Binder design review: small ubiquitin-related modifier 1-like

The target was the small ubiquitin-related modifier 1-like protein of Rhodamnia argentea.

Target sequence: MPASTDDGAGKISIRVRGQDDRVLFFKINPRVRLSKMFNIFCERRQLDVHTVQFLYEGNRITGRYTPYGLGMEDGAEICAFVHQSGGGRQQQDCRIPC

Starting binder: SRPMRRPLRFRRESETASAAEFSRLFNANRAFLERQPESPEVEALRDLLAFIFVAFRQRQRAQQ

Computed backbone of the complex, before any changes:
Amino acid sequence: MPASTDDGAGKISIRVRGQDDRVLFFKINPRVRLSKMFNIFCERRQLDVHTVQFLYEGNRITGRYTPYGLGMEDGAEICAFVHQSGGGRQQQDCRIPC
Amino acid sequence: SRPMRRPLRFRRESETASAAEFSRLFNANRAFLERQPESPEVEALRDLLAFIFVAFRQRQRAQQ
């Protein structure tokens, strides 16, 4: 029965920025694939994960990579871009890309 | 006055072109691997691609 918050040990903070410039913060084990984090991001934003591209340092990444494998450190930033949107807020604004 | 500088400026132009070429190569290989059925070979190649990505970033930082 885990009663402690030791699950935070060894985790890094990752921020994921959507096209609306809103950021979600995640704290994850750097050796775990990003897929769960990307699914959570899309669920919170009511997006289909298959329509979203994630970029890290100017390159597309997928949920099959780990933060460790991509050399992410604490404070890493990932940008999320939607191919299609039913809303009118998509301005294709990639201001300060990651 | 352009003729005076040709031989000594190749490095900067090469660096920016190299980064763009790397990104295209990385993205193409990533997309190819994502289309393949999952297998130990595909996983190994994905790890190799990630290693190359990190190595390229480190090389670029060292040139700053």

All structures and outcomes here were predicted by computation rather than measured, and real binding may differ.

Trial 1 made E38Q/A50Y in the starting binder, the initial reference. The binder's loop residue Glu38 had formed a salt bridge with target Arg64, and Ala50, in helix 3, had rested against target Tyr65. Predicted binding was weaker. The variant could not be placed reliably on the target. Lost charge pairing or crowding by the much larger tyrosine could have been responsible.

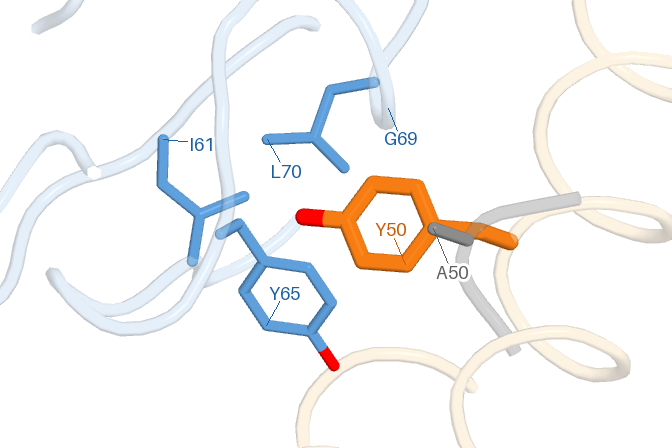
A50Y overlaid on the reference pose, with the old side chain in gray, the new in orange, and target Ile61, Tyr65, Gly69 and Leu70 in blue. In every panel, a dashed line is a polar contact in that particular model; only those that persist from model to model count as bonds in the text.

Trial 2 reversed a charge in helix 3 with R57E. Binder Arg57 had lain against target Glu57, forming a salt bridge with it and a hydrogen bond to the backbone of target Leu70. Predicted affinity fell. No dependable pose emerged, but the replacement probably turned an attraction into repulsion between two acids.

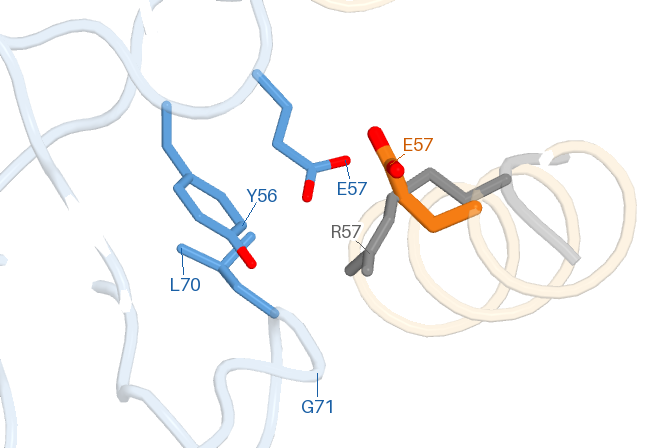
R57E on the reference pose, near target Tyr56, Glu57 and Leu70.

Trial 3, E34Y/E38Q, replaced both binder acids that paired with target Arg64. Glu34, in helix 2, had also touched and hydrogen-bonded to target Thr62. The variant had lower predicted affinity, and its contacts were uncertain. Neutralizing both positions may have left Arg64 without a countercharge.

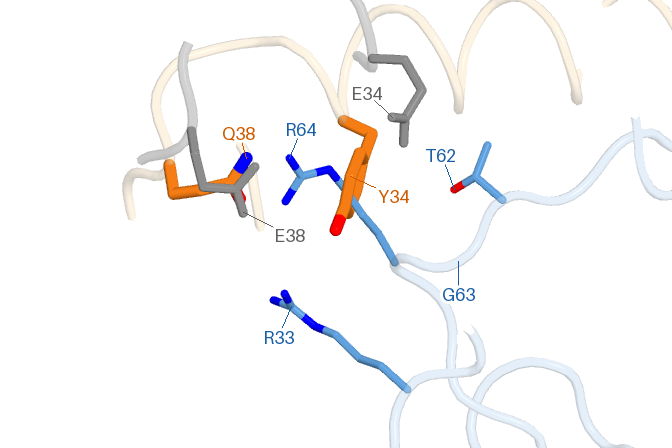
E34Y/E38Q on the reference pose, with target Arg33, Thr62 and Arg64.

Trial 4 tested R30L/V54E. Binder Arg30, in helix 2, had stretched along target Arg60, Ile61 and Thr62, hydrogen-bonding to the Arg60 backbone despite their like charges. Val54, in helix 3, had touched target Leu70. Predicted affinity decreased, with no clear binding arrangement. A leucine side chain cannot supply that hydrogen bond, and glutamate is a poor neighbor for nonpolar Leu70, so either replacement could have hurt.

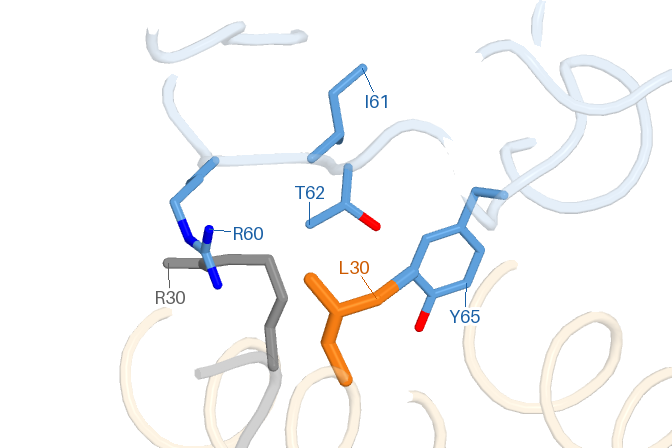
R30L beside target Arg60, Ile61, Thr62 and Tyr65.

Trial 5 combined F26D/R57T. Binder Phe26, in helix 2, had leaned on target Asn59, while Arg57 had engaged target Glu57 and the Leu70 backbone. The pair gave weaker predicted binding. New contacts could not be assigned, but aspartate lacks the ring's broad surface, and threonine has neither the reach nor the charge of arginine. Either loss may have mattered.

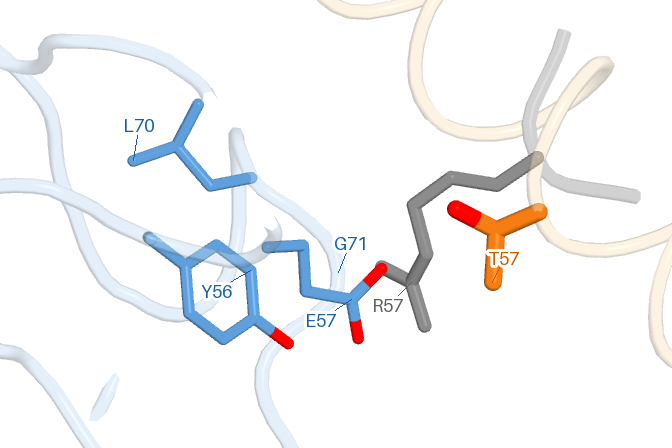
R57T superimposed on the reference, near target Tyr56, Glu57 and Leu70.

Trial 6 introduced two aromatics, R30Y/E38W, where the binder had met the target's Arg60 to Thr62 stretch and Arg64, respectively. Predicted affinity was lower than for the reference, and the pose was unresolved. The rigid rings may have fitted poorly where flexible, charged side chains had made polar contacts.

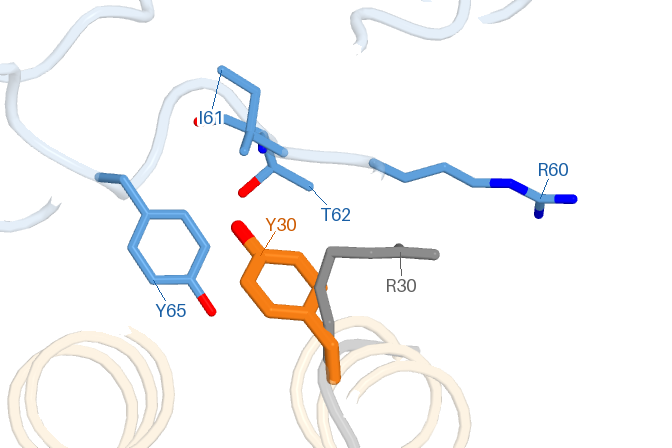
R30Y on the reference pose, beside target Arg60, Ile61, Thr62 and Tyr65.

In trial 7, N27L/R30Y, the same replacement of Arg30 came with one at binder Asn27, a helix 2 residue that had only grazed target Asn59 and Arg60. Predicted affinity fell, and no trustworthy complex resulted. The tyrosine shared with trial 6 was a plausible cause, though it was never tested alone.

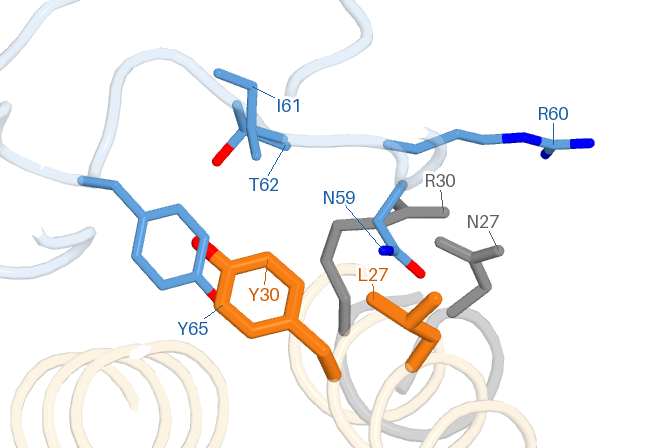
N27L/R30Y overlaid on the reference, with target Asn59, Arg60, Thr62 and Tyr65.

Trial 8 applied V54W/R57Q to helix 3, where both original residues had contacted target Leu70 and Arg57 had paired with target Glu57. Predicted binding was weaker, so the starting binder remained the reference. The variant's placement was uncertain. Glutamine cannot form the salt bridge, and tryptophan may have been too large for the valine's space.

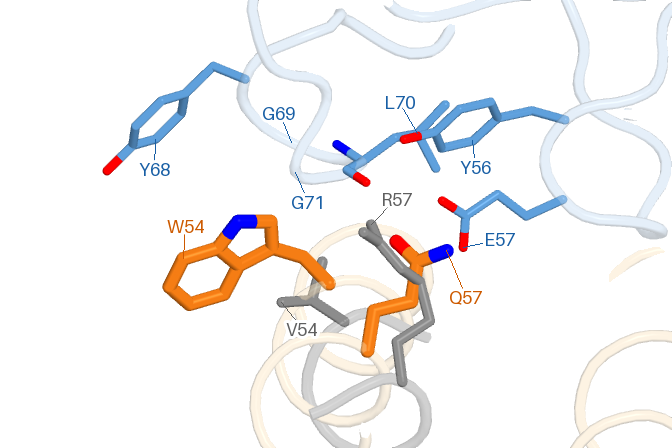
V54W/R57Q on the reference pose, near target Glu57, Gly69 and Leu70.

Trial 9 tested R30Q/E43D. Binder Arg30 had bonded to the backbone of target Arg60 while sitting near its positive charge, and Glu43, in helix 3, had formed a salt bridge with target Arg33. Predicted affinity rose sharply, and this variant became the reference. Gln30 lay against target Tyr65, and the shorter Asp43 kept the bridge to Arg33. Glutamine may have relieved repulsion while staying polar and flexible. Charge removal alone seemed an incomplete explanation, since the leucine and tyrosine variants had also removed it, albeit alongside other replacements. The contributions of Gln30 and Asp43 could not be separated.

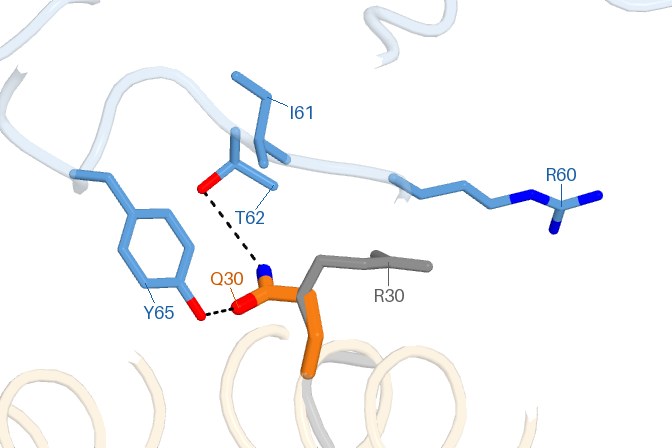
R30Q with target Arg60, Ile61, Thr62 and Tyr65.

Trial 10 made the single replacement F26V in the new reference, exchanging the binder ring that had rested on target Asn59. Predicted binding was much weaker, with no reliable pose. Valine is also nonpolar, but it is shorter and less suited to a helix. Together with the earlier aspartate variant, this suggested that the position needed the ring's size and shape.

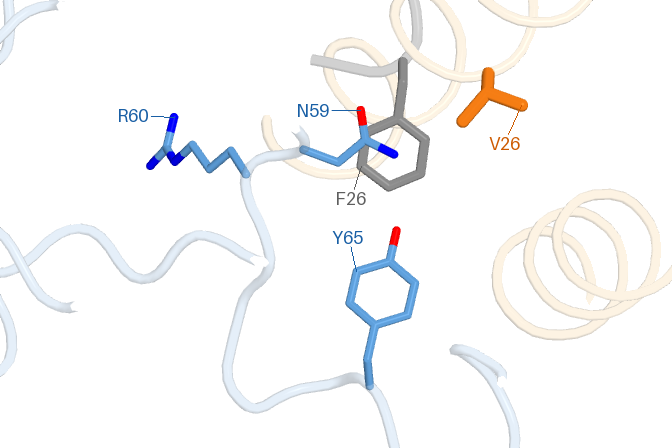
F26V near target Asn59, Arg60 and Tyr65.

Trial 11, Q30R/F53K, restored arginine where binder Gln30 had touched target Tyr65 and replaced Phe53, which had projected from helix 3 against target Tyr56, Asn59 and Leu70. Predicted affinity decreased greatly, and the new contacts were indeterminate. Lysine probably suited that largely nonpolar patch poorly, while arginine may have revived the repulsion with target Arg60.

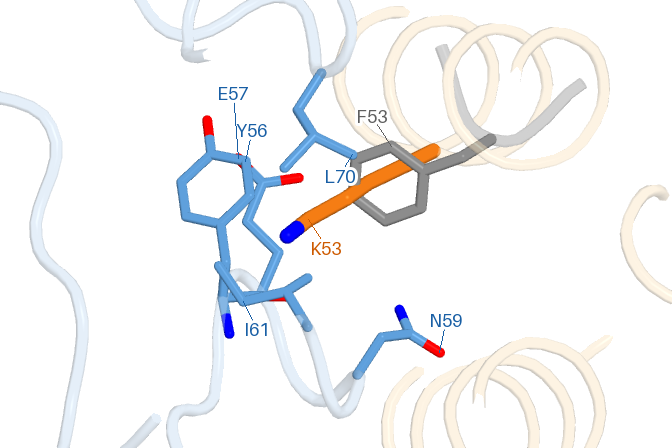
F53K on the reference pose, among target Tyr56, Asn59 and Leu70.

Trial 12 made E34Y/R57H. Binder Glu34 had bonded to target Thr62 and Arg64, and binder Arg57 to both the side chain and backbone of target Glu57. The result was far lower predicted affinity, without a well-defined complex. Tyrosine is neutral and histidine mostly so, which likely cost a salt bridge on each helix.

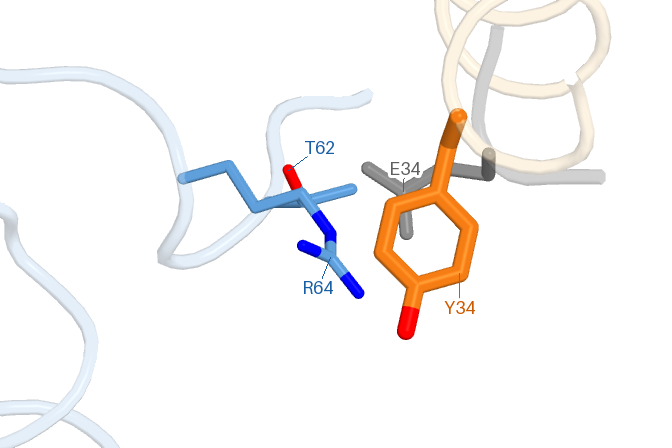
E34Y superimposed on the reference, beside target Thr62 and Arg64.

Trial 13 changed only the binder's Glu34, the partner of target Thr62 and Arg64, with E34F. Predicted affinity fell steeply. Although the variant could not be positioned with confidence, a phenylalanine side chain can neither accept the threonine's hydrogen bond as glutamate does nor balance the arginine's charge. Those polar contacts therefore appeared important.

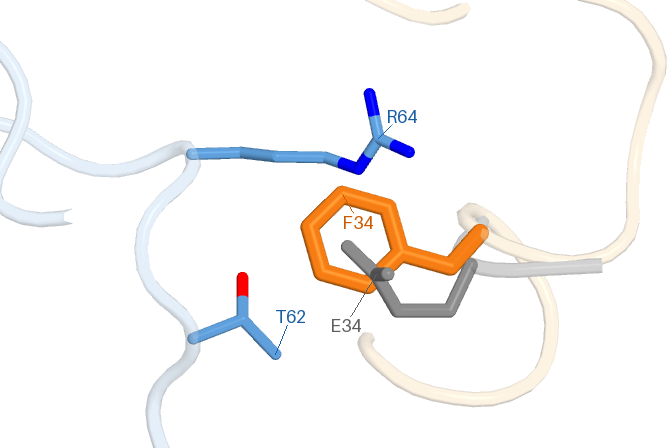
E34F on the reference pose, with target Thr62 and Arg64.

Trial 14 tested N27L/E34F in helix 2. In this reference, binder Asn27 had touched target Arg60 and hydrogen-bonded to its backbone, while Glu34 had held target Thr62 and Arg64. Predicted binding was far weaker, and no credible pose was found. E34F alone had already caused a large loss, so little could be learned about the leucine.

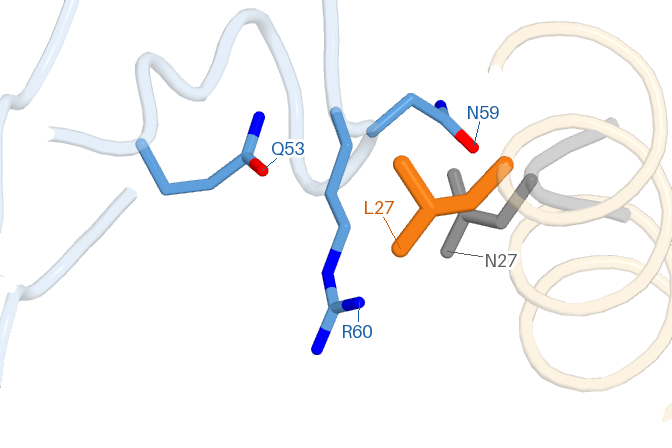
N27L overlaid on the reference, near target Gln53, Asn59 and Arg60.

Trial 15 placed F53W/R61L in helix 3. Binder Phe53 had sat against target Tyr56, Asn59 and Leu70, and binder Arg61 had made an additional salt bridge to target Glu57. A large decrease in predicted affinity followed, leaving the trial 9 design as the reference. With the pose uncertain, an oversized ring and a lost salt bridge were both possible explanations.

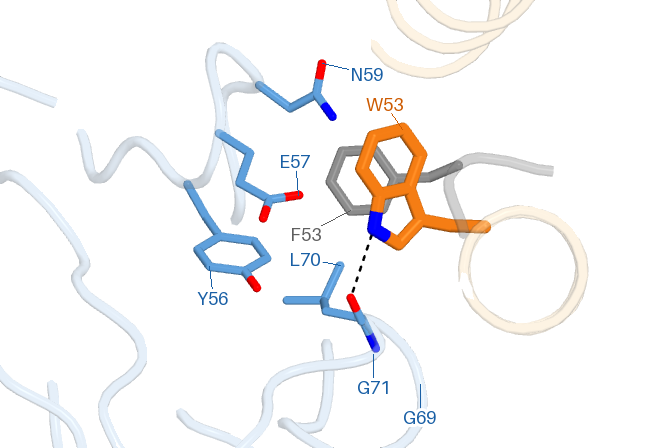
F53W among target Tyr56, Glu57, Asn59 and Leu70.

Trial 16 introduced R46F in helix 3. Binder Arg46 had lain against target Arg64 and Tyr65, with its charge close to those of target Arg33 and Arg64. Predicted affinity increased, and the replacement was carried forward. Phe46 kept the contacts with Arg64 and Tyr65, so it probably preserved useful packing while removing repulsion. Elsewhere, binder Gln30 took over the hydrogen bond to the target's Arg60 backbone from Asn27, which also lost its close contact with Arg60. Binder Glu38 no longer rested against target Arg64.

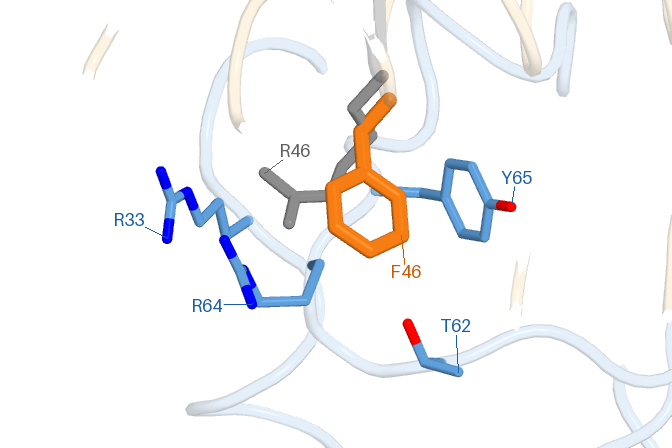
R46F with target Arg33, Thr62, Arg64 and Tyr65.

Trial 17 added L48F/F51Y, also in helix 3. Binder Leu48 had made no consistent contact with the target, and Phe51 had merely brushed target Gly69. Predicted binding was stronger, and both replacements joined the reference. Phe48 still had no regular target partner, and Tyr51 only skimmed Gly69. Binder Glu34 picked up the hydrogen bond to target Thr62 and salt bridge to target Arg64 seen in earlier designs. The replaced residues' own contacts did not explain the gain, though an indirect effect on helix packing was possible.

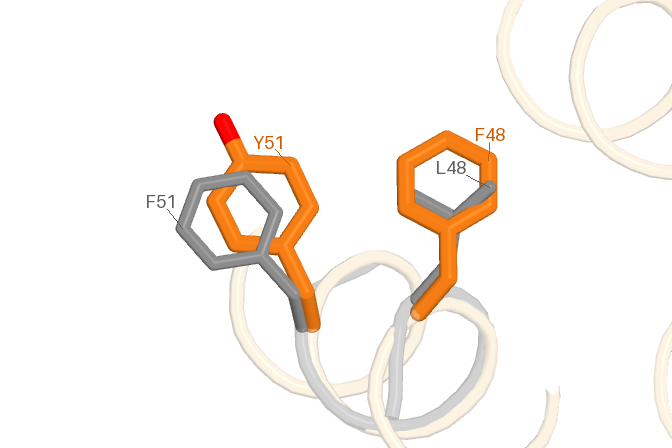
L48F/F51Y, with no target residue near enough to be drawn.

Trial 18 tested N27S/R57E. Binder Asn27 by then had only slight contact with target Arg60, while binder Arg57 still lay against target Glu57 in a salt bridge. Predicted affinity was much lower, and neither replacement was kept. No reliable contacts could be read, but repulsion from target Glu57 was the likelier cause, since R57E alone had weakened predicted binding in trial 2.

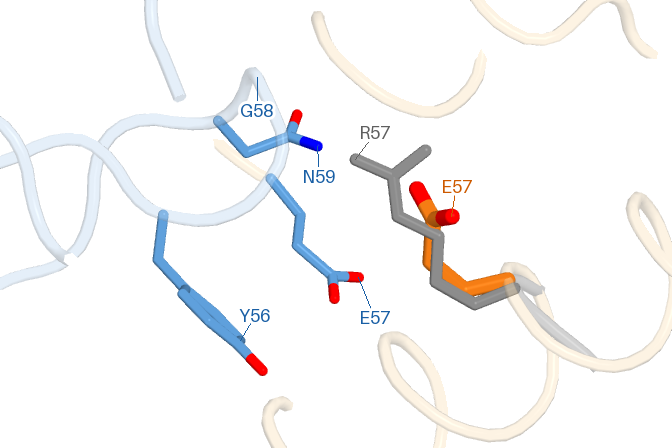
R57E on the reference pose, beside target Tyr56, Glu57, Gly58 and Asn59.

The best design came from trial 17 and carried R30Q/E43D/R46F/L48F/F51Y. Its predicted binding was far stronger than that of the starting binder, and its interface was modelled with confidence.

Final binder: SRPMRRPLRFRRESETASAAEFSRLFNANQAFLERQPESPEVDALFDFLAYIFVAFRQRQRAQQ

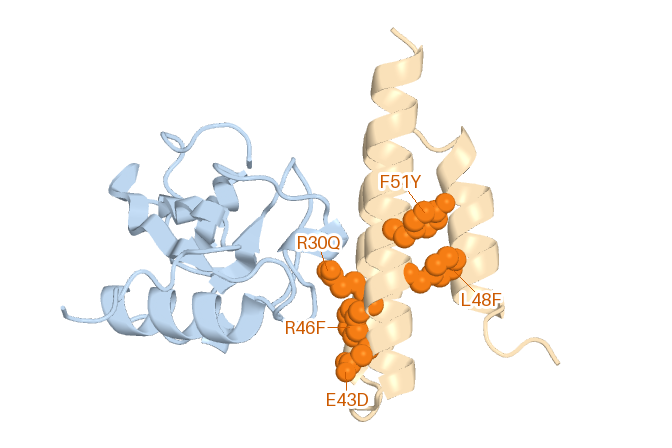
The whole final complex, with the target in pale blue, the binder in pale orange and the side chains that differ from the start as orange spheres.

Overall, the predictions favored acidic or neutral binder residues facing the target's Arg33, Arg60 and Arg64. In the final model, binder Glu34 hydrogen-bonded to target Thr62 and paired with Arg64, which had also replaced Arg33 as the partner of binder Asp43. At binder position 46, phenylalanine was preferred to arginine against target Arg64 and Tyr65. Position 30 did best with a neutral, polar glutamine, which bonded to the target's Arg60 backbone and Tyr65, although its benefit was never isolated. Opposite target Glu57, the preference switched to a long, positive side chain, binder Arg57.

For packing, the predictions favored keeping binder Phe26 against target Asn59 and Phe53 against target Tyr56, Asn59 and Leu70, with the compact, nonpolar Ala50 and Val54 beside Leu70. Binder Ser23 hydrogen-bonded to target Asn59 but was never varied, and Phe48 with Tyr51 helped as a pair for unclear reasons. Single replacements argued most clearly against shrinking Phe26, exchanging Glu34 for a nonpolar ring or making position 57 acidic. Paired replacements gave more tentative warnings against extra bulk at binder positions 50, 53 and 54, charge at 53 or 54, and removing the charges at 38 and 61.